# Substitutions in a Nanobody Against a Streptomyces Lipoyl Domain

The target was the lipoyl domain-containing protein from *Streptomyces pristinaespiralis*, and the binder was a nanobody.

Target: MAQTTVVTAARPGWVEDGQWDEFQLFVHLSVGAGDRVWKNQPLFDLETVKVRFEVPSPVEGKVLGVYVDDGARVGPNAPIMKIAF

Starting nanobody: QVQLVETGGGLVQPGGSLKLSCAASGSTSGILYRGWYRQAPGKQRELVATMFFNGVTSSEDSVKGRFTISRDNAKNTVYLQMNSLKPEDTAVYYCNADALGPILQEYWGQGTQVTVSS

The two are predicted to dock like this:
Amino acid sequence: MAQTTVVTAARPGWVEDGQWDEFQLFVHLSVGAGDRVWKNQPLFDLETVKVRFEVPSPVEGKVLGVYVDDGARVGPNAPIMKIAF
Amino acid sequence: QVQLVETGGGLVQPGGSLKLSCAASGSTSGILYRGWYRQAPGKQRELVATMFFNGVTSSEDSVKGRFTISRDNAKNTVYLQMNSLKPEDTAVYYCNADALGPILQEYWGQGTQVTVSS
């Protein structure tokens, strides 16, 4: 495995660009270090005041680890986990 | 800015051992990830072993049981203990770090040569 990618708390398409910077987010992890994941497999949920949504894996690979604890409060675009593929 | 310096490479016989060091300096408080990679001549760089800030480690199957990543937080240094070395482990070994400032940024060392040969 020579490639890695970082999955972040990225702005979802239904949120206007300028609005994302104002969000406080809570992360709910569905996978952890050592887990193999499929492309589009849910990796974690992001929870705002009003909604909770899943963030899917962009790749098939292995979770190398996480940058944050389960339940952590994170800012917009915070790094959440790194995947080898 | 983070600077990474690898040391400990050299020439060793098959079956031998080496311990590589990667010292980090500069703005090191934001480092969340350290990795060891290697690149043999004519090959793509490959992941060898990794460690996250919370101590979680991983290693590639080809080196499991032979290579161990460890750290000394007081020295901002990670290590790669390489045992039972084989000629196919011959490569330049690079350390790598992800450090969070305003954004997450990736840093690389210049590499250290490991040669396993009779």
């Amino acid at each position: 495995m020579a490639q890695t990618t970082v999955v972040t708390a990225a702005r979802p398409g239904w949120v206007e660009d300028g609005q994302w910077d104002e969000f406080q987010l809570f992360v709910h992890l569905s996978v952890g270090a050592g887990d193999r994941v499929w492309k589009n497999q849910p990796l974690f949920d992001l929870e705002t005041v009003k909604v909770r949504f899943e963030v899917p894996s962009p790749v098939e690979g292995k979770v190398l680890g996480v940058y944050v604890d389960d339940g952590a409060r994170v800012g917009p675009n915070a790094p959440i986990m790194k995947i080898a593929f | 800015q983070v600077q990474l310096v690898e040391t400990g490479g050299g020439l060793v016989q098959p079956g031998g051992s080496l311990k590589l060091s990667c010292a980090a300096s500069g703005s090191t408080s934001g480092i969340l990830y350290r990795g060891w990679y290697r690149q043999a001549p004519g090959k793509q760089r490959e992941l060898v072993a990794t460690m996250f800030f919370n101590g979680v480690t991983s290693s590639e199957d080809s080196v499991k049981g032979r290579f161990t990543i460890s750290r000394d937080n007081a020295k901002n240094t990670v290590y790669l203990q390489m045992n039972s070395l084989k000629p196919e482990d011959t490569a330049v070994y690079y350390c790598n770090a992800d450090a969070l400032g305003p954004i997450l940024q990736e840093y690389w060392g210049q590499g250290t040569q490991v040669t396993v040969s009779s």

Every structure and every effect on binding reported here was computed with a structure prediction model, not measured. Residues are numbered sequentially along each chain.

## Y33F and S58N

The double mutant Y33F, S58N ranked far lower than the starting design, which stayed the best design so far. In that design, CDR1 Tyr33 packed against target Lys82, and CDR2 Ser58 hydrogen-bonded to target Lys62. The mutant had no reliably predicted placement, so its new contacts could not be read. Both substitutions are modest, and the pair alone does not show which one did the harm.

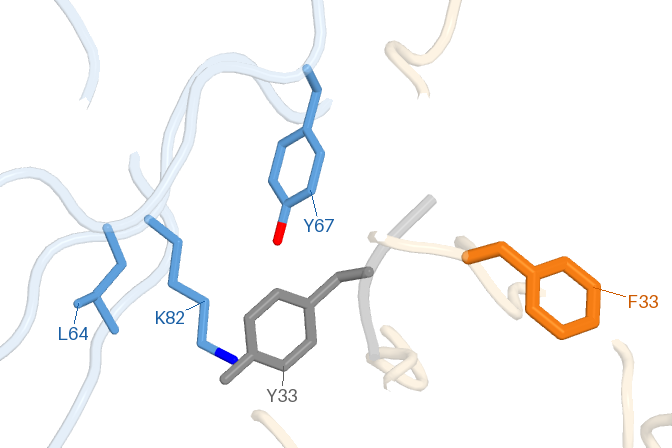
Close-up of Y33F, with the old side chain in gray, the new one in orange and target residues Leu64, Tyr67 and Lys82 in blue. Dashes in these pictures mark polar contacts in a single prediction; the description keeps to bonds found in a majority of the models.

## F52Y and L104I

Computed binding went down sharply for F52Y, L104I, so the starting design was kept. CDR2 Phe52 had lain across target Leu64, Gly65, Val66, Tyr67 and Lys82, while CDR3 Leu104 had packed against target Val6, Tyr67 and Pro79. Neither new side chain could be placed with confidence. Tyrosine brings a polar hydroxyl to a largely nonpolar patch, and isoleucine changes the shape of the side chain; either may have contributed, but the two effects were not separated.

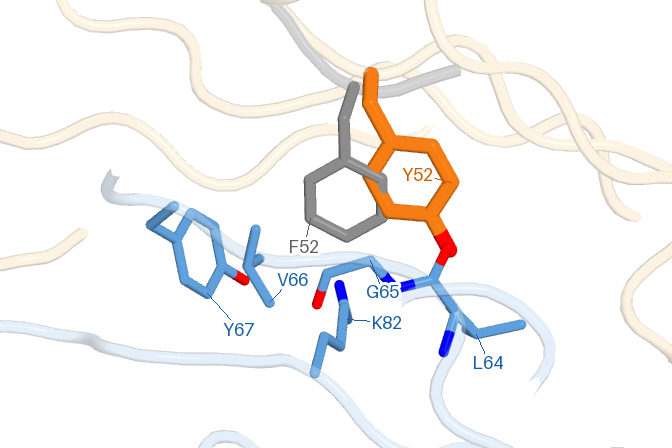
Close-up of F52Y laid onto the earlier design's pose, with target residues Leu64, Gly65, Val66, Tyr67 and Lys82.

## F53M and L100Y

The F53M, L100Y mutant ranked lower than the starting design and was not carried forward. In CDR3, Tyr100 kept the contact with target Pro79 that Leu100 had made, and added packing on Ala78 and a hydrogen bond to the backbone of Pro76. In CDR2, however, Met53 lost the steady contact of Phe53 with target Tyr67. Phe52 also lost Val66, and Ser58 lost its hydrogen bond to Lys62. The likely reading is that the contacts gained at the edge did not make up for those lost around CDR2.

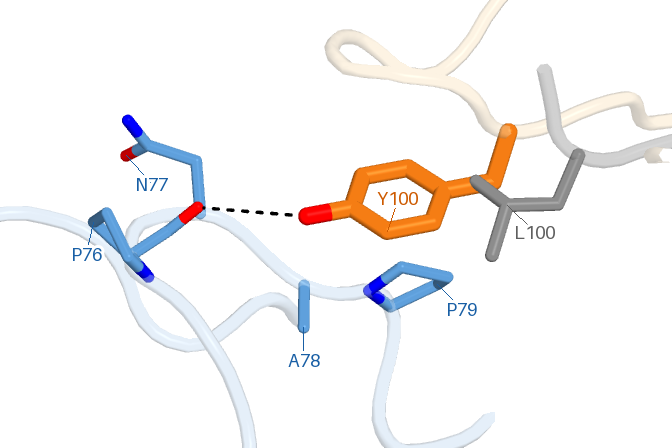
Close-up of L100Y, with target residues Pro76, Asn77, Ala78 and Pro79.

## D98E

D98E was predicted to be helpful: it ranked higher than the starting design and became the best design so far. CDR3 Asp98 had formed a salt bridge with target Lys82 and a hydrogen bond to target Tyr67, and Glu98 kept both. Phe53 gained packing on target Val68, while Ser58 lost its hydrogen bond to Lys62. Glutamate carries the same charge on a longer side chain, which may suit this spot better.

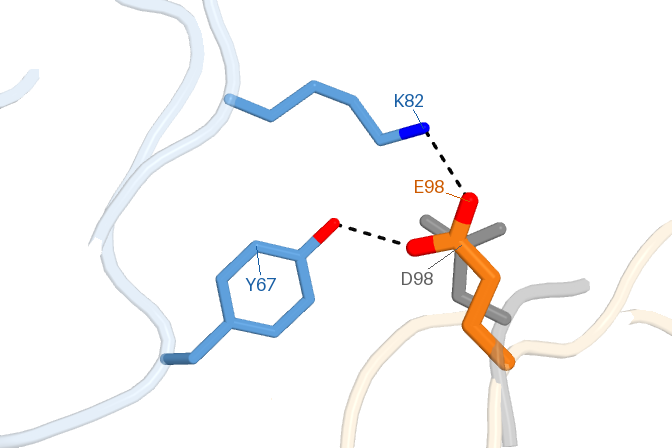
Close-up of D98E, with target residues Tyr67 and Lys82.

## Y33F

Tested alone on the D98E design, Y33F was predicted to be harmless: it ranked about level, and the best design so far kept Tyr33. Phe33 still packed against target Lys82, as Tyr33 had. The aromatic ring therefore seems to matter more here than the hydroxyl. The result also suggests that Y33F was not solely to blame for the poor showing of its earlier pairing with S58N, although that pair was built on Asp98.

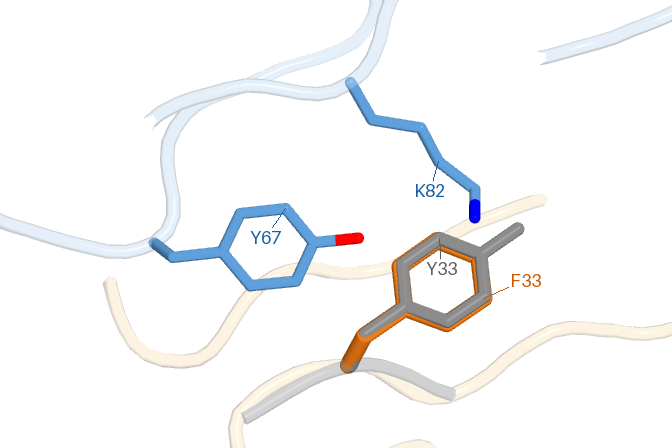
Close-up of Y33F, with target residues Tyr67 and Lys82.

## V56T and L100A

Computed binding went up with V56T, L100A, and both substitutions were carried into the new best design so far. CDR2 residue 56 made only marginal contact with target Ala33 and Leu64, as valine and as threonine alike. In CDR3, Ala100 gave up the packing of Leu100 on target Pro79. The contacts do not explain the gain, though they do suggest that the Pro79 contact was dispensable.

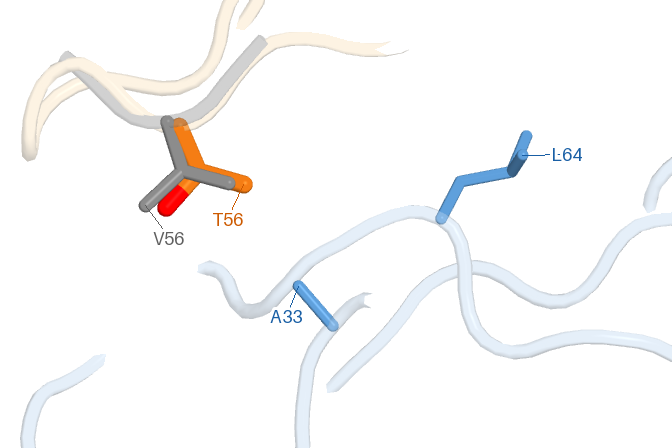
Close-up of V56T, with target residues Ala33 and Leu64.

## S58N and A100L

The S58N, A100L mutant ranked about the same as the best design so far, which was left unchanged. Ser58 had only grazed target Leu64; Asn58 packed against it and hydrogen-bonded to its backbone. Leu100, restored here, made no steady contact, and neither had Ala100. Since undoing L100A cost nothing in this pairing, V56T may have mattered more to the previous gain, but that remains unproven.

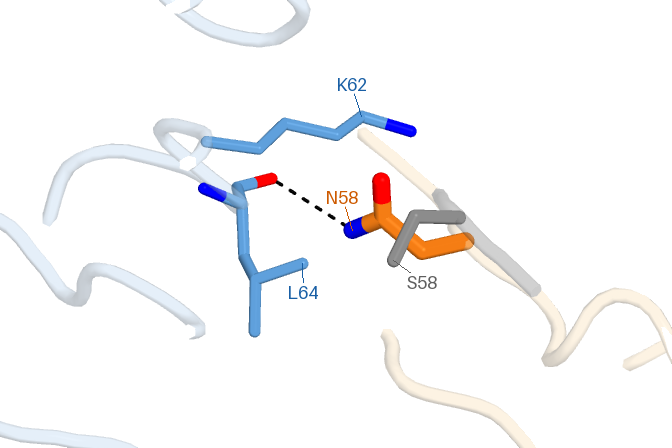
Close-up of S58N, with target residues Lys62 and Leu64.

## Y33K and F53E

Y33K, F53E was predicted to be strongly harmful, and the best design so far stood. Tyr33 had packed on target Lys82, and Phe53 on target Tyr67, Val68 and Asp69. The mutant had no dependable pose. Charge offers a plausible reason: Lys33 would sit near a target lysine, and Glu53 near a target aspartate. The share of each substitution is unknown.

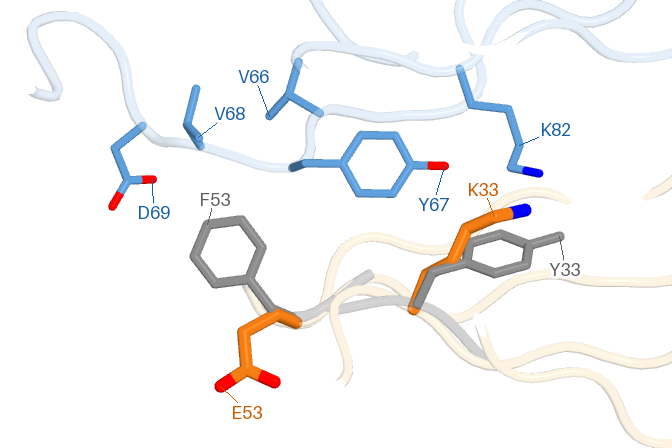
Close-up of F53E and Y33K laid onto the earlier design's pose, with target residues Val66, Tyr67, Val68, Asp69 and Lys82.

## S58N and Q105E

With S58N, Q105E, computed binding was essentially unchanged, and neither substitution was adopted. Asn58 again packed on target Leu64 and hydrogen-bonded to its backbone. CDR3 residue 105 had no steady target contact as glutamine or as glutamate, which fits its apparent tolerance of the added charge.

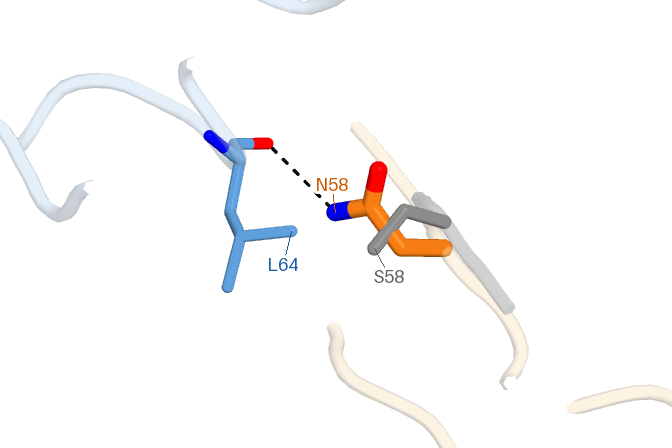
Close-up of S58N, with target residue Leu64.

## S58N

On its own, S58N ranked level with the best design so far, which therefore kept Ser58. The same packing and backbone hydrogen bond to target Leu64 appeared, yet brought no predicted benefit. One possible reason is that burying the polar amide costs about as much as the new contacts return.

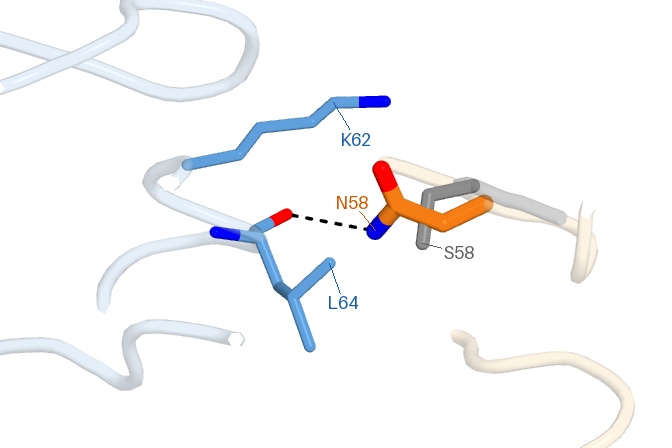
Close-up of S58N, with target residues Lys62 and Leu64.

## S58N and I103G

The S58N, I103G mutant ranked higher and became the best design so far, carrying both substitutions. Asn58 made its familiar contacts with target Leu64. In CDR3, Ile103 had no steady target contact, and Gly103 only skimmed Asn77 and Pro79. Tyr33 gained packing on target Tyr67, while Leu104 lost its contact there. Because S58N alone had been neutral in the same design, the gain depended on I103G, alone or together with Asn58. Glycine's small size and flexibility may have let the loop settle better.

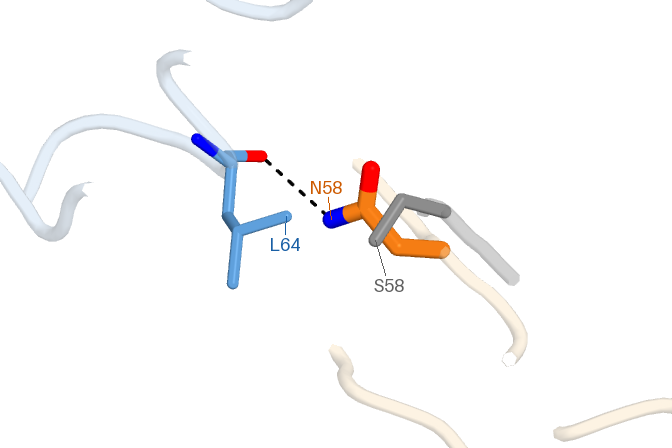
Close-up of S58N, with target residue Leu64.

## Y33W

Y33W was predicted to be severely harmful and was dropped. Tyr33 now packed on both target Tyr67 and Lys82, whereas Trp33 had no trustworthy placement. As phenylalanine had been tolerated here earlier, the larger size of tryptophan is a more likely problem than the missing hydroxyl.

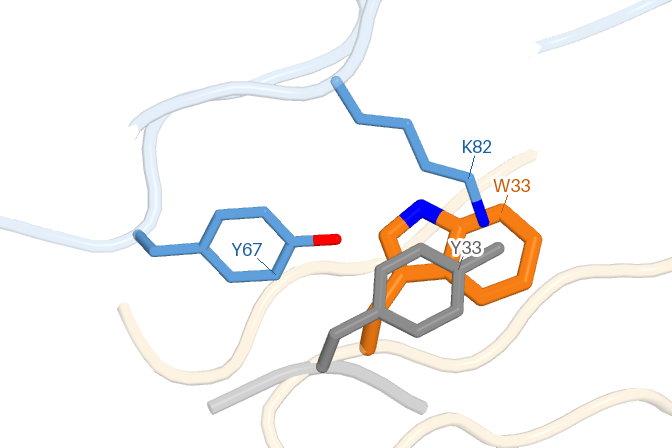
Close-up of Y33W, with target residues Tyr67 and Lys82.

## L32I

L32I ranked lower than the best design so far, so Leu32 was retained. In CDR1, Ile32 still packed on target Tyr67, just as Leu32 had. The losses lay elsewhere: framework residues Gln44 and Glu46 no longer packed on target Met1. Isoleucine is as nonpolar as leucine but differently branched, so shape, rather than polarity, is the likelier cause.

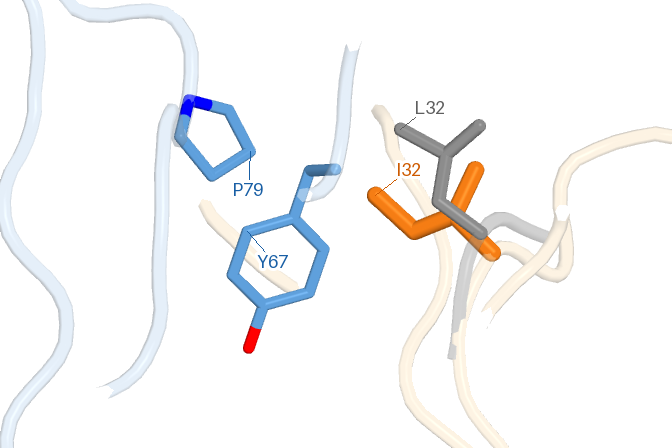
Close-up of L32I, with target residues Tyr67 and Pro79.

## L104E

Computed binding fell steeply with L104E, and the best design so far was unchanged. Leu104 had packed on target Val6 and Pro79; Glu104 kept no steady contact, and Gln44 lost target Met1. A charged side chain is probably a poor match for this nonpolar pocket.

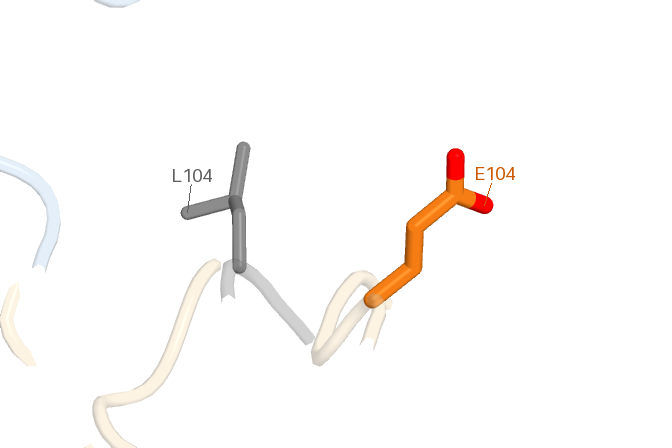
Close-up of L104E, with the old binder laid onto the new pose and no target residue close enough to be drawn.

## Y33D

Y33D ranked lower, though not drastically, and Tyr33 was kept. Asp33 still packed on target Tyr67 and Lys82, and added a hydrogen bond to the former and a salt bridge with the latter. Leu32 gained Pro79 and Leu47 gained Leu64, but Phe52 lost Val66, and Phe53 lost Tyr67 and Val68. Target Lys82 already had an acidic partner in Glu98, so a second may have added too little to repay the lost aromatic packing.

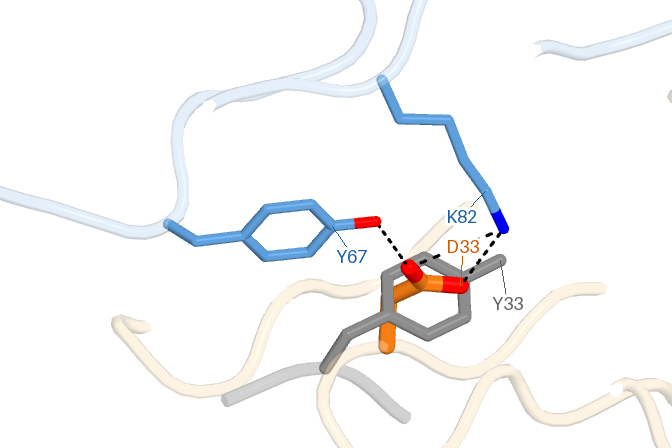
Close-up of Y33D, with target residues Tyr67 and Lys82.

## F53Y and E98Y

F53Y, E98Y was predicted to be very harmful, and neither substitution was kept. Phe53 had packed on target Tyr67, Val68 and Asp69, while Glu98 had held the salt bridge with Lys82 and the hydrogen bond to Tyr67. No confident placement emerged for the mutant. Tyr98 cannot replace the negative charge facing Lys82, a plausible reason for the drop, but the contribution of F53Y was not isolated.

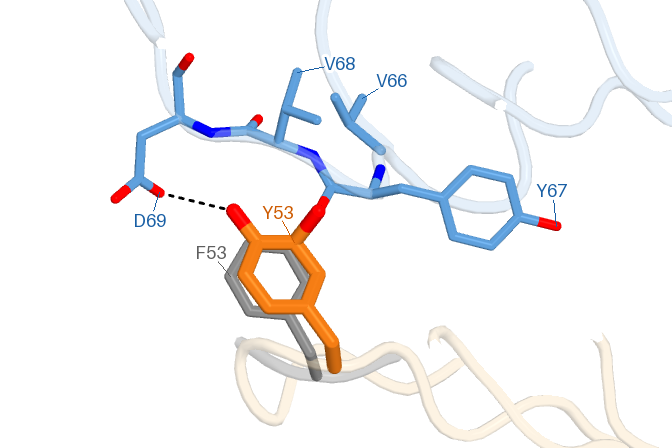
Close-up of F53Y, with target residues Val66, Tyr67, Val68 and Asp69.

## Final design

The best design overall was the S58N, I103G mutant, which also carried D98E, V56T and L100A. It ranked far higher than the starting nanobody, and its interface was predicted with confidence.

Final nanobody: QVQLVETGGGLVQPGGSLKLSCAASGSTSGILYRGWYRQAPGKQRELVATMFFNGTTNSEDSVKGRFTISRDNAKNTVYLQMNSLKPEDTAVYYCNAEAAGPGLQEYWGQGTQVTVSS

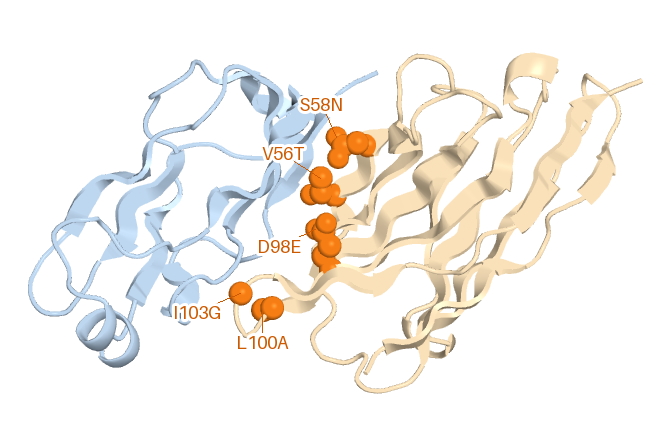
The whole final complex, with the target in pale blue, the binder in pale orange and the side chains that differ from the start as orange spheres.

## What this target wants from a binder

The predictions favor an acidic side chain at position 98, facing target Lys82 and Tyr67, with glutamate preferred over aspartate. Position 33 wants a medium-sized aromatic: tyrosine and phenylalanine ranked alike, while tryptophan and aspartate were harmful. Lysine failed there too, but only alongside F53E.

Nonpolar side chains suit the surrounding surface. Leucine is favored over isoleucine at 32, and over glutamate at 104. Phenylalanine at 52 and 53 makes broad contacts, and every mutant that replaced either ranked lower, though always with a second substitution present.

Away from these positions, contact counts for less. Asparagine at 58 reaches target Leu64 without a predicted benefit of its own, and position 100 can apparently be trimmed to alanine. Glycine at 103 is favored, at least alongside Asn58, and threonine at 56 may help. The main things to avoid are bulk at 33, charge at 104 and loss of the acid at 98, the last judged only from a paired substitution.